A nanobody against a DUF2442 domain-containing protein

The nanobody covers an acidic stretch of strand on its target, together with neighbouring loops and nonpolar side chains from the flanking helices. The target is a DUF2442 domain-containing protein from the Bacteroidota/Chlorobiota group. Every structure and effect reported here is computed rather than measured.

Target sequence: MYKKLQHSIHKITSVKVVGPYQLDIRFSDNERKLIDFRPVLSREMYAPLRDVTFFNQVTLDKEVHTIVWPNGADFEPTLLYNWEEYKEELIQRARE

Starting nanobody: QVQLQESGGGLVQAGGSLRLSCAASGSISSINTMGWYRQAPGKEREFVAGITSRGSTHYADSVKGRFTISRDNAKNTVYLQMNSLKPEDTAVYYCAVQNDPVFRSAELLEEGVDYWGQGTQVTVSS

This is the structural model for those sequences.
């Protein structure tokens, strides 16, 4: 069960692949998040993202200000903005 | 609480078409993923198709090209147009809803489903 998110107006303005499963994400308030997705990707729901070639095809959807993969999947930007707050829960779920 | 109302099932000859509908009411978020699962006698429930609030879709390989999922966001209603039906499509079809998800994928995995419909029978005779 996820912690309750405080939905906000966090808008993603850029994304860059900086390593295997690692993204440099910038938000409209100039905050920068360097996120390693590898520890959370073991659950079935993330299966397409475990293929690093597929993962690296992430793009910025400038219309809705989210990062998106070619299959149309995305993460809620508030989760990414507050990644450090939620990552332990996500890692715990991945080991289940 | 979210309530799901399914309709559109029935008996049809092979090669025929049916259209399923599922309307969500109650505390449904504007950000949701809706879809369909099915379960044939003696088999496990399997994913059929899903659609996100943004319109991204995903289909099981066994139905791709024959089934089309769509939605009416104003009515919180998802539709499944089933064409070129085969006897192996015979199953109970379940509406599935993931409400306000943090990972939004049209490949709506069972573990992510928050609400299930009661099911509607689809029977395809040869």
């Amino acid at each position: 069960m996820y912690k309750k998110l405080q939905h906000s107006i966090h808008k993603i303005t850029s994304v860059k692949v900086v390593g295997p499963y690692q993204l440099d994400i910038r938000f409209s308030d100039n905050e920068r998040k360097l996120i390693d997705f590898r520890p959370v990707l073991s659950r079935e729901m993330y299966a397409p993202l475990r293929d690093v070639t597929f993962f690296n095809q992430v793009t910025l959807d400038k219309e809705v200000h989210t990062i998106v993969w070619p299959n149309g999947a995305d993460f809620e930007p508030t989760l990414l903005y507050n990644w450090e707050e939620y990552k332990e829960e996500l890692i715990q779920r991945a080991r289940e | 609480q979210v309530q799901l109302q399914e309709s559109g099932g029935g008996l049809v000859q092979a090669g025929g078409s049916l259209r399923l509908s599922c309307a969500a009411s109650g505390s449904i978020s504007s950000i949701n993923t809706m879809g369909w699962y099915r379960q044939a006698p003696g088999k496990e429930r399997e994913f059929v198709a899903g659609i996100t609030s943004r319109g991204s879709t995903h289909y099981a390989d066994s139905v791709k090209g024959r089934f089309t999922i769509s939605r009416d966001n104003a009515k919180n209603t998802v539709y499944l147009q089933m064409n070129s039906l085969k006897p192996e499509d015979t199953a109970v079809y379940y509406c599935a809803v993931q409400n306000d998800p943090v990972f939004r994928s049209a490949e709506l995995l069972e573990e992510g489903v928050d609400y299930w419909g009661q099911g509607t029978q689809v029977t395809v005779s040869s």

Numbering runs sequentially along each chain and follows no antibody scheme. The nanobody initially engages the target through CDR2 (R54, S56) and CDR3 (D100, V102, F103, R104, L109, E111). Each candidate carries swaps in the nanobody and is built from, and compared with, the incumbent, the best design so far.

The first candidate is V102→G/F103→W. V102 rests on target Y2, L5 and L79 and shares a backbone hydrogen bond with E76, while F103 sits among target M45, Y46, L49, A73, D74 and F75. Predicted binding strength seems lower than for the starting design, which stays the incumbent. The variant cannot be placed reliably. Glycine probably costs nonpolar contact and loosens the loop, but its effect cannot be separated from that of the larger ring.

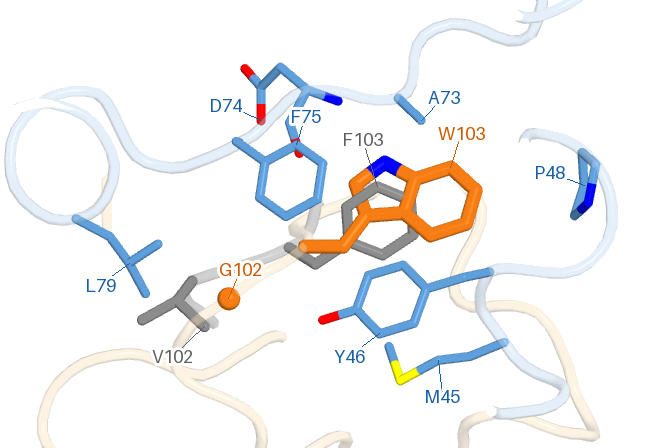
V102→G/F103→W, with old side chains gray, new ones orange, and target residues including M45, Y46, F75 and L79 blue. Dashes in these pictures mark polar contacts in a single prediction; the description keeps to bonds found in a majority of the models.

F103→M/R104→M replaces the same phenylalanine and the adjacent arginine, which pairs with the backbone of target D74 and forms salt bridges to D74 and E76. This variant is expected to bind less tightly than the incumbent. No dependable pose emerges. Methionine offers neither a flat ring nor a positive charge, and either loss could matter.

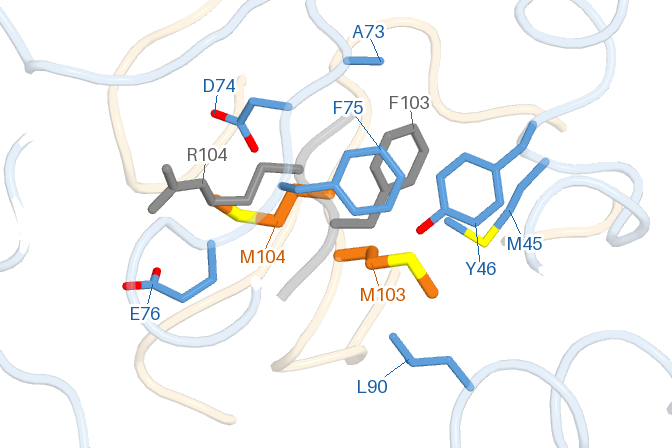
F103→M/R104→M near target M45, Y46, D74 and E76.

V102→Y/S105→V changes the valine lying on target Y2, L5 and L79 and a serine that grazes target A73. The computed verdict is greatly improved binding, and this candidate becomes the incumbent. Y102 keeps the valine's contacts, extends to target Y86, E89 and L90, and hydrogen bonds to E89 and the K3 backbone. V105 settles on target A73, while nanobody D100 and P101 gain contact with target Y2. Tyrosine appears to span a surface that valine only partly covers, though the added nonpolar contact at 105 may share the credit.

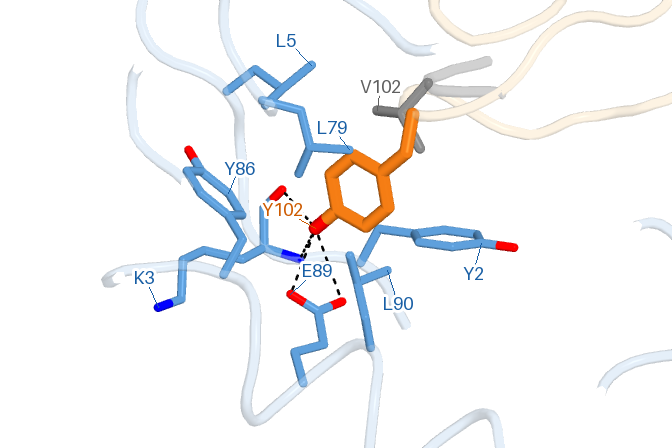
V102→Y among target Y2, K3, L5, L79, Y86, E89 and L90.

In CDR2, R54→K/H58→Y replaces an arginine that now forms a salt bridge to target E76 and a histidine that skims target P70 and N71. Modelled binding strength seems higher than for the incumbent, and both swaps are carried forward. K54 lies against target V64, and Y58 against target N71. The larger ring may cover N71 better, and the new packing apparently outweighs the lost salt bridge.

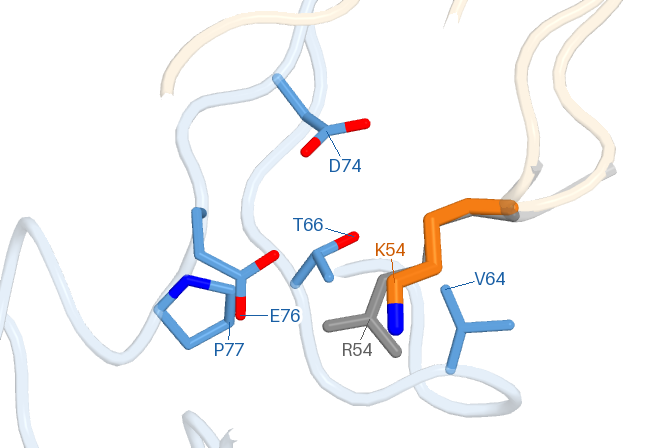
R54→K beside target V64, T66, D74 and E76.

T52→N/P101→Q alters a threonine at the fringe of target G72 and D74 and the proline resting on target Y2. By prediction, the variant should bind far less tightly than the incumbent. Its position on the target is uncertain. Proline restricts the backbone, so its removal may unsettle CDR3, although the swap at 52 could also contribute.

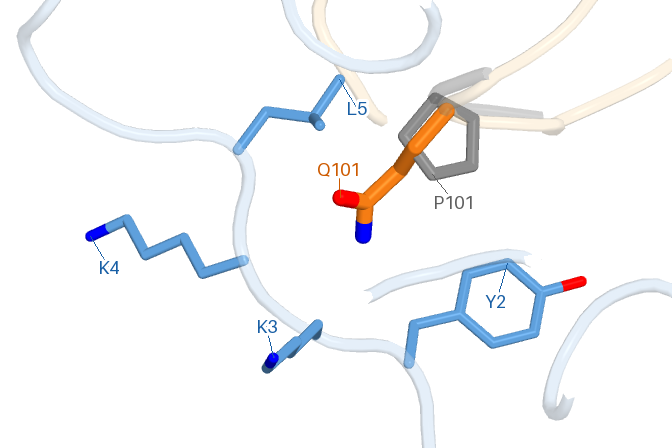
P101→Q near target Y2, K3, K4 and L5.

Y102→E/L109→G exchanges the tyrosine that reaches from target Y2 to L90 and a leucine now only brushing target E44, M45, A47 and P48. The predicted verdict is sharply reduced binding. With no trustworthy pose, the reason must be inferred: glutamate would bring a negative charge among target leucines and close to E76 and E89, while glycine would add flexibility.

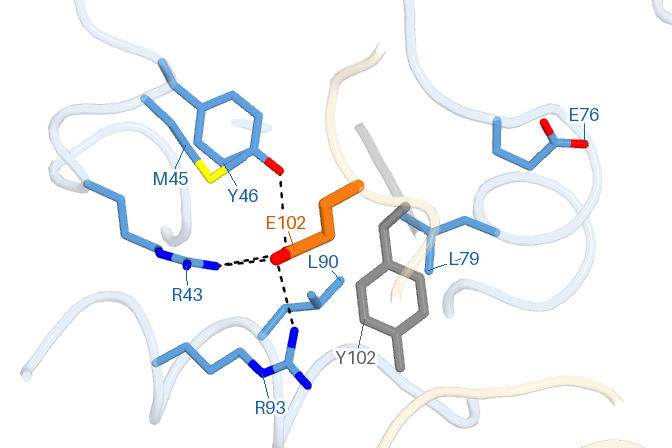
Y102→E with target M45, Y46, E76, L79 and L90.

P101→S/A106→G changes the proline on target Y2 and an alanine that lies on target G72 and pairs with the backbone of N71 and G72. Computed binding strength seems much lower than for the incumbent. The new contacts cannot be assigned. Both swaps free the backbone, which plausibly makes it more costly to hold CDR3 in its bound shape.

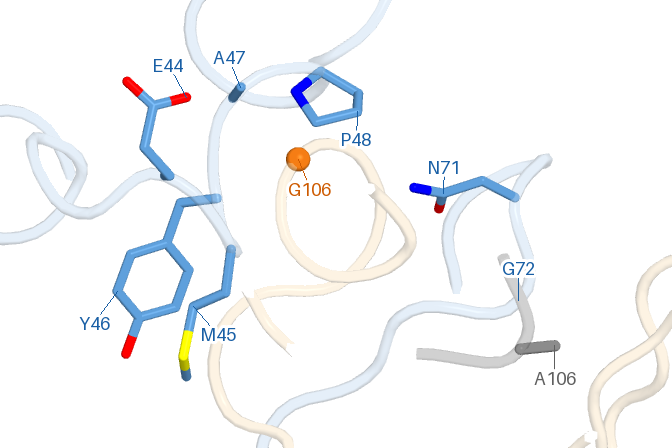
A106→G, laid onto the earlier design's pose, with target M45, P48, N71 and G72.

In S56→G/D100→P, the outgoing serine touches target G72, and the aspartate hydrogen bonds to target Y2 and leans on M45. The variant is expected to bind much less tightly than the incumbent. It finds no well-defined placement. Proline lacks a polar side chain for the hydrogen bond and may distort the loop, while glycine leaves no side chain to meet target G72.

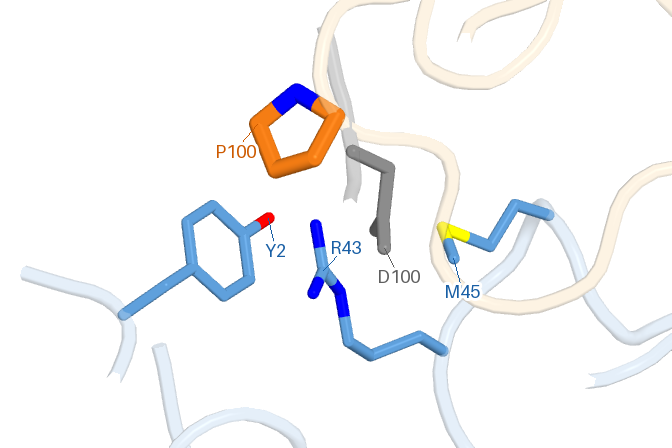
D100→P, laid onto the earlier design's pose, near target Y2, R43 and M45.

R104→Y/E111→K replaces the arginine bridging target D74 and E76 and a glutamate just within reach of target E44. The modelled verdict is greatly reduced binding. Y104 retains the backbone bond to target D74, lies across D74 and E76, and hydrogen bonds to the latter. K111 meets target E44, and nanobody F103 gains contact with target L49, but A106 loses its packing on target G72. Nanobody K54 takes over salt bridges to both acids without rescuing the design, which suggests that positive charge is more useful at 104. The charge reversal at 111 may also play a part.

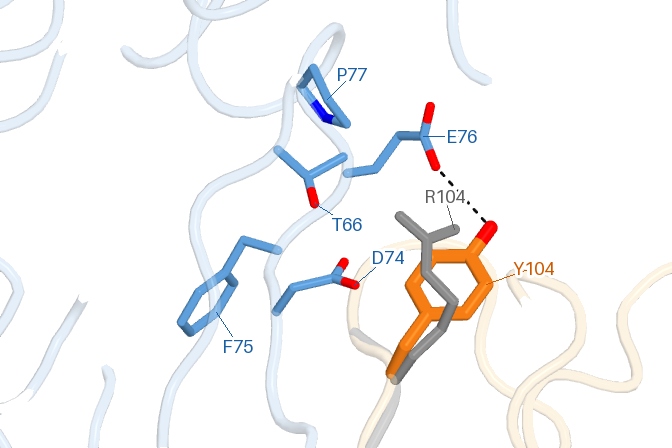
R104→Y beside target T66, D74, F75, E76 and P77.

D100→N/E107→Q converts two acids to amides. D100 contacts target Y2 and M45, and E107 lies along target N71, bonded backbone to backbone. This variant is predicted to bind more tightly than the incumbent and takes its place. N100 keeps the hydrogen bond to target Y2 and now rests on that residue instead of M45. Q107 preserves the glutamate's contacts, and nanobody L109 closes onto target M45 and P48. Shedding two negative charges with little change in shape probably suits a target surface bearing E44, D74 and E76.

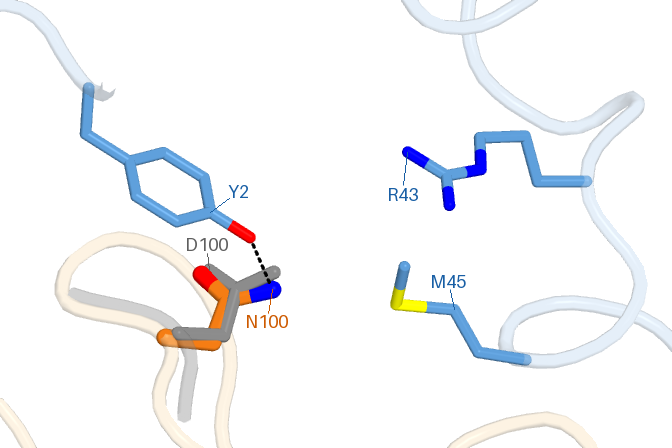
D100→N near target Y2, R43 and M45.

P101→V/Y102→V puts valine in place of the proline on target Y2 and the tyrosine bonded to target K3 and E89. Predicted binding strength seems far lower than for the incumbent. No reliable pose results. Valine at 102 presumably gives up the tyrosine's reach, but the starting design accommodates it, so losing the proline may add to the damage.

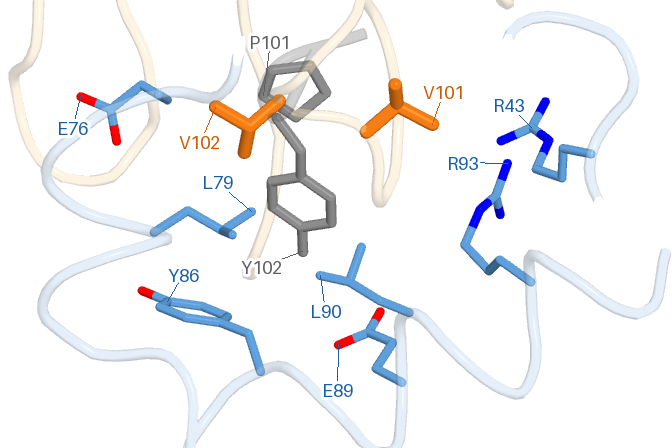
P101→V/Y102→V with target E76, L79, Y86, E89 and L90.

P101→L/Y102→M gives longer nonpolar side chains to the same two positions, both of which touch target Y2. The computed verdict is strongly reduced binding. The bound arrangement is unresolved. Hydrophobicity alone appears insufficient here, since leucine lacks the backbone restraint of proline and methionine lacks the ring and hydroxyl of tyrosine.

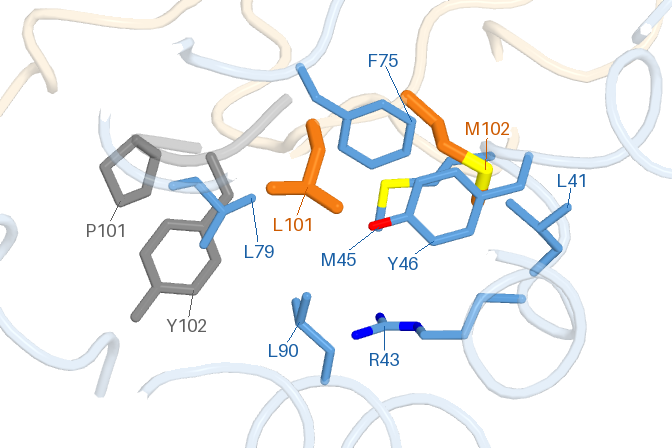
P101→L/Y102→M, laid onto the earlier design's pose, with target M45, Y46, F75, L79 and L90.

Y102→V/A106→H alters the tyrosine covering target L79, Y86 and L90 and the alanine against target G72. The variant is expected to bind far less tightly than the incumbent. Its contacts are uncertain. Besides the shorter reach at 102, histidine may be too bulky for a spot where the two backbones meet.

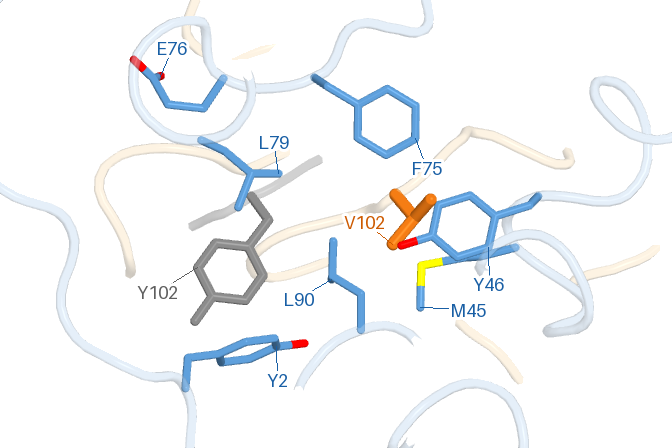
Y102→V, laid onto the earlier design's pose, near target Y2, E76, L79 and L90.

V105→D/A106→I changes the residues resting on target A73 and G72, respectively. Modelled binding strength seems much lower than for the incumbent. The variant has no convincing placement. Aspartate would set a charge against a methyl group and near target D74, while branched isoleucine could crowd the backbone pairing.

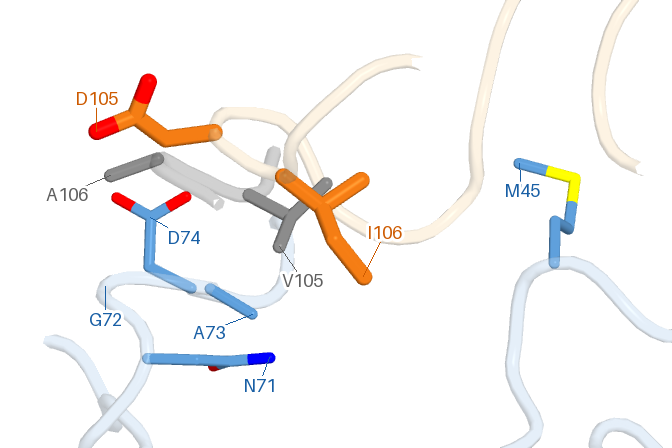
V105→D/A106→I beside target M45, N71, G72, A73 and D74.

F103→W/R104→H replaces the ring seated among target M45, Y46, A73 and F75 and the arginine paired with target D74 and E76. The predicted verdict is greatly reduced binding. W103 keeps the ring's contacts and adds target L49 and D74. H104 holds the backbone bond, touches both acids and hydrogen bonds to target D74, but the salt bridges again pass to nanobody K54. Mostly neutral histidine is probably a poor substitute for arginine. Tryptophan is never tested alone, and its wider contact need not mean a better fit.

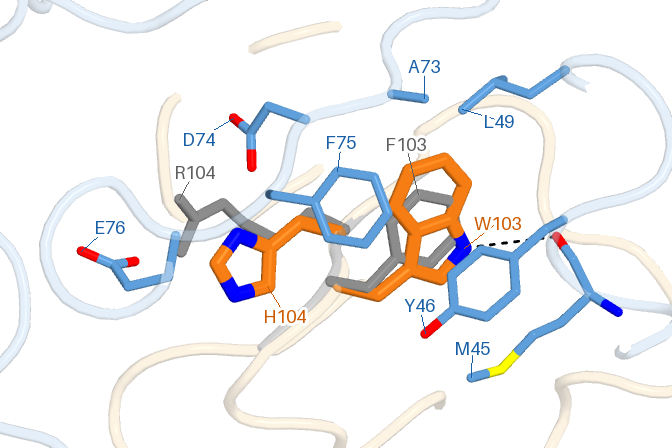
F103→W/R104→H among target M45, Y46, L49, D74, F75 and E76.

Y102→F/V105→L removes the hydroxyl from the tyrosine that hydrogen bonds to target K3 and E89, and lengthens the side chain on target A73. By prediction, this variant should bind much less tightly than the incumbent. No pose is firm enough to interpret. The hydroxyl may anchor the ring, leucine may overfill the space at 105, or both.

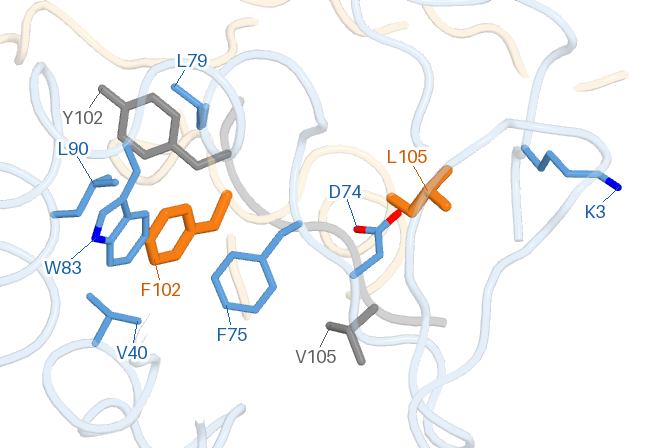
Y102→F/V105→L with target K3, D74, F75, L79 and L90.

K54→T/Y58→N changes a lysine now in only glancing contact with target V64, T66, D74 and E76, and the tyrosine on target N71. Computed binding strength seems far lower than for the incumbent. T54 gains a hydrogen bond to target D74, but N58 scarcely reaches target P70 and N71. In CDR3, A106 loses its backbone bond to target N71, and L109 its packing on target P48. The ring at 58 may therefore help support CDR3, although the lost charge at 54 could matter too.

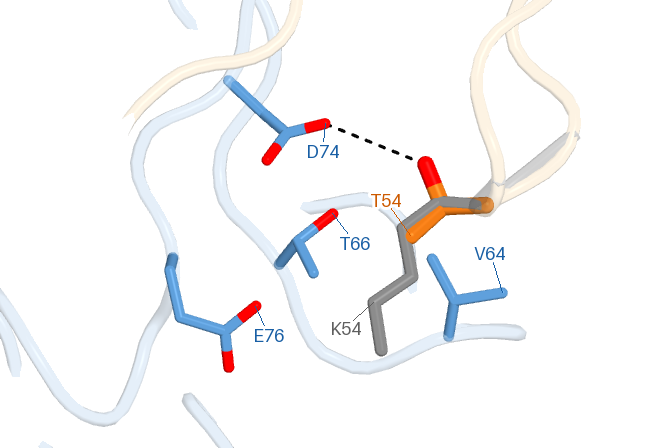
K54→T beside target V64, T66, D74 and E76.

The best design overall carries R54→K/H58→Y/D100→N/V102→Y/S105→V/E107→Q. It is predicted to bind far more tightly than the starting nanobody, and its interface is modelled with confidence.

Final nanobody: QVQLQESGGGLVQAGGSLRLSCAASGSISSINTMGWYRQAPGKEREFVAGITSKGSTYYADSVKGRFTISRDNAKNTVYLQMNSLKPEDTAVYYCAVQNNPYFRVAQLLEEGVDYWGQGTQVTVSS

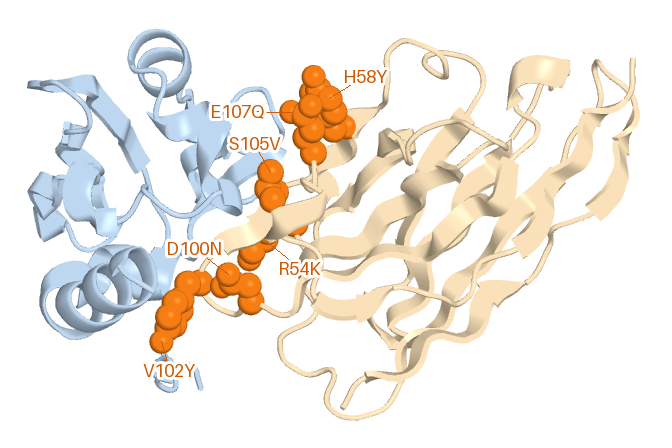
The whole final complex, with the target pale blue, the nanobody pale orange, and side chains that differ from the start as orange spheres.

The predictions favor a binder whose CDR3 pairs its backbone with target N71, G72, D74 and E76, with positions 102 to 104 carrying the core of the interface. They favor tyrosine at 102 to link the target's N-terminal segment with the helix around E89, phenylalanine at 103 against target M45, Y46 and F75, and arginine at 104 for the two nearby acids. Around this core they prefer proline at 101, compact nonpolar valine and alanine at 105 and 106, neutral amides at 100 and 107, and lysine at 54 together with tyrosine at 58. Because all swaps come in pairs, each single-position preference is an inference. The predictions disfavor candidates that add acid at 102 or 105, remove the charge at 104, enlarge 106, introduce glycine into the contact loops, or give up the proline at 101 or the tyrosines at 58 and 102.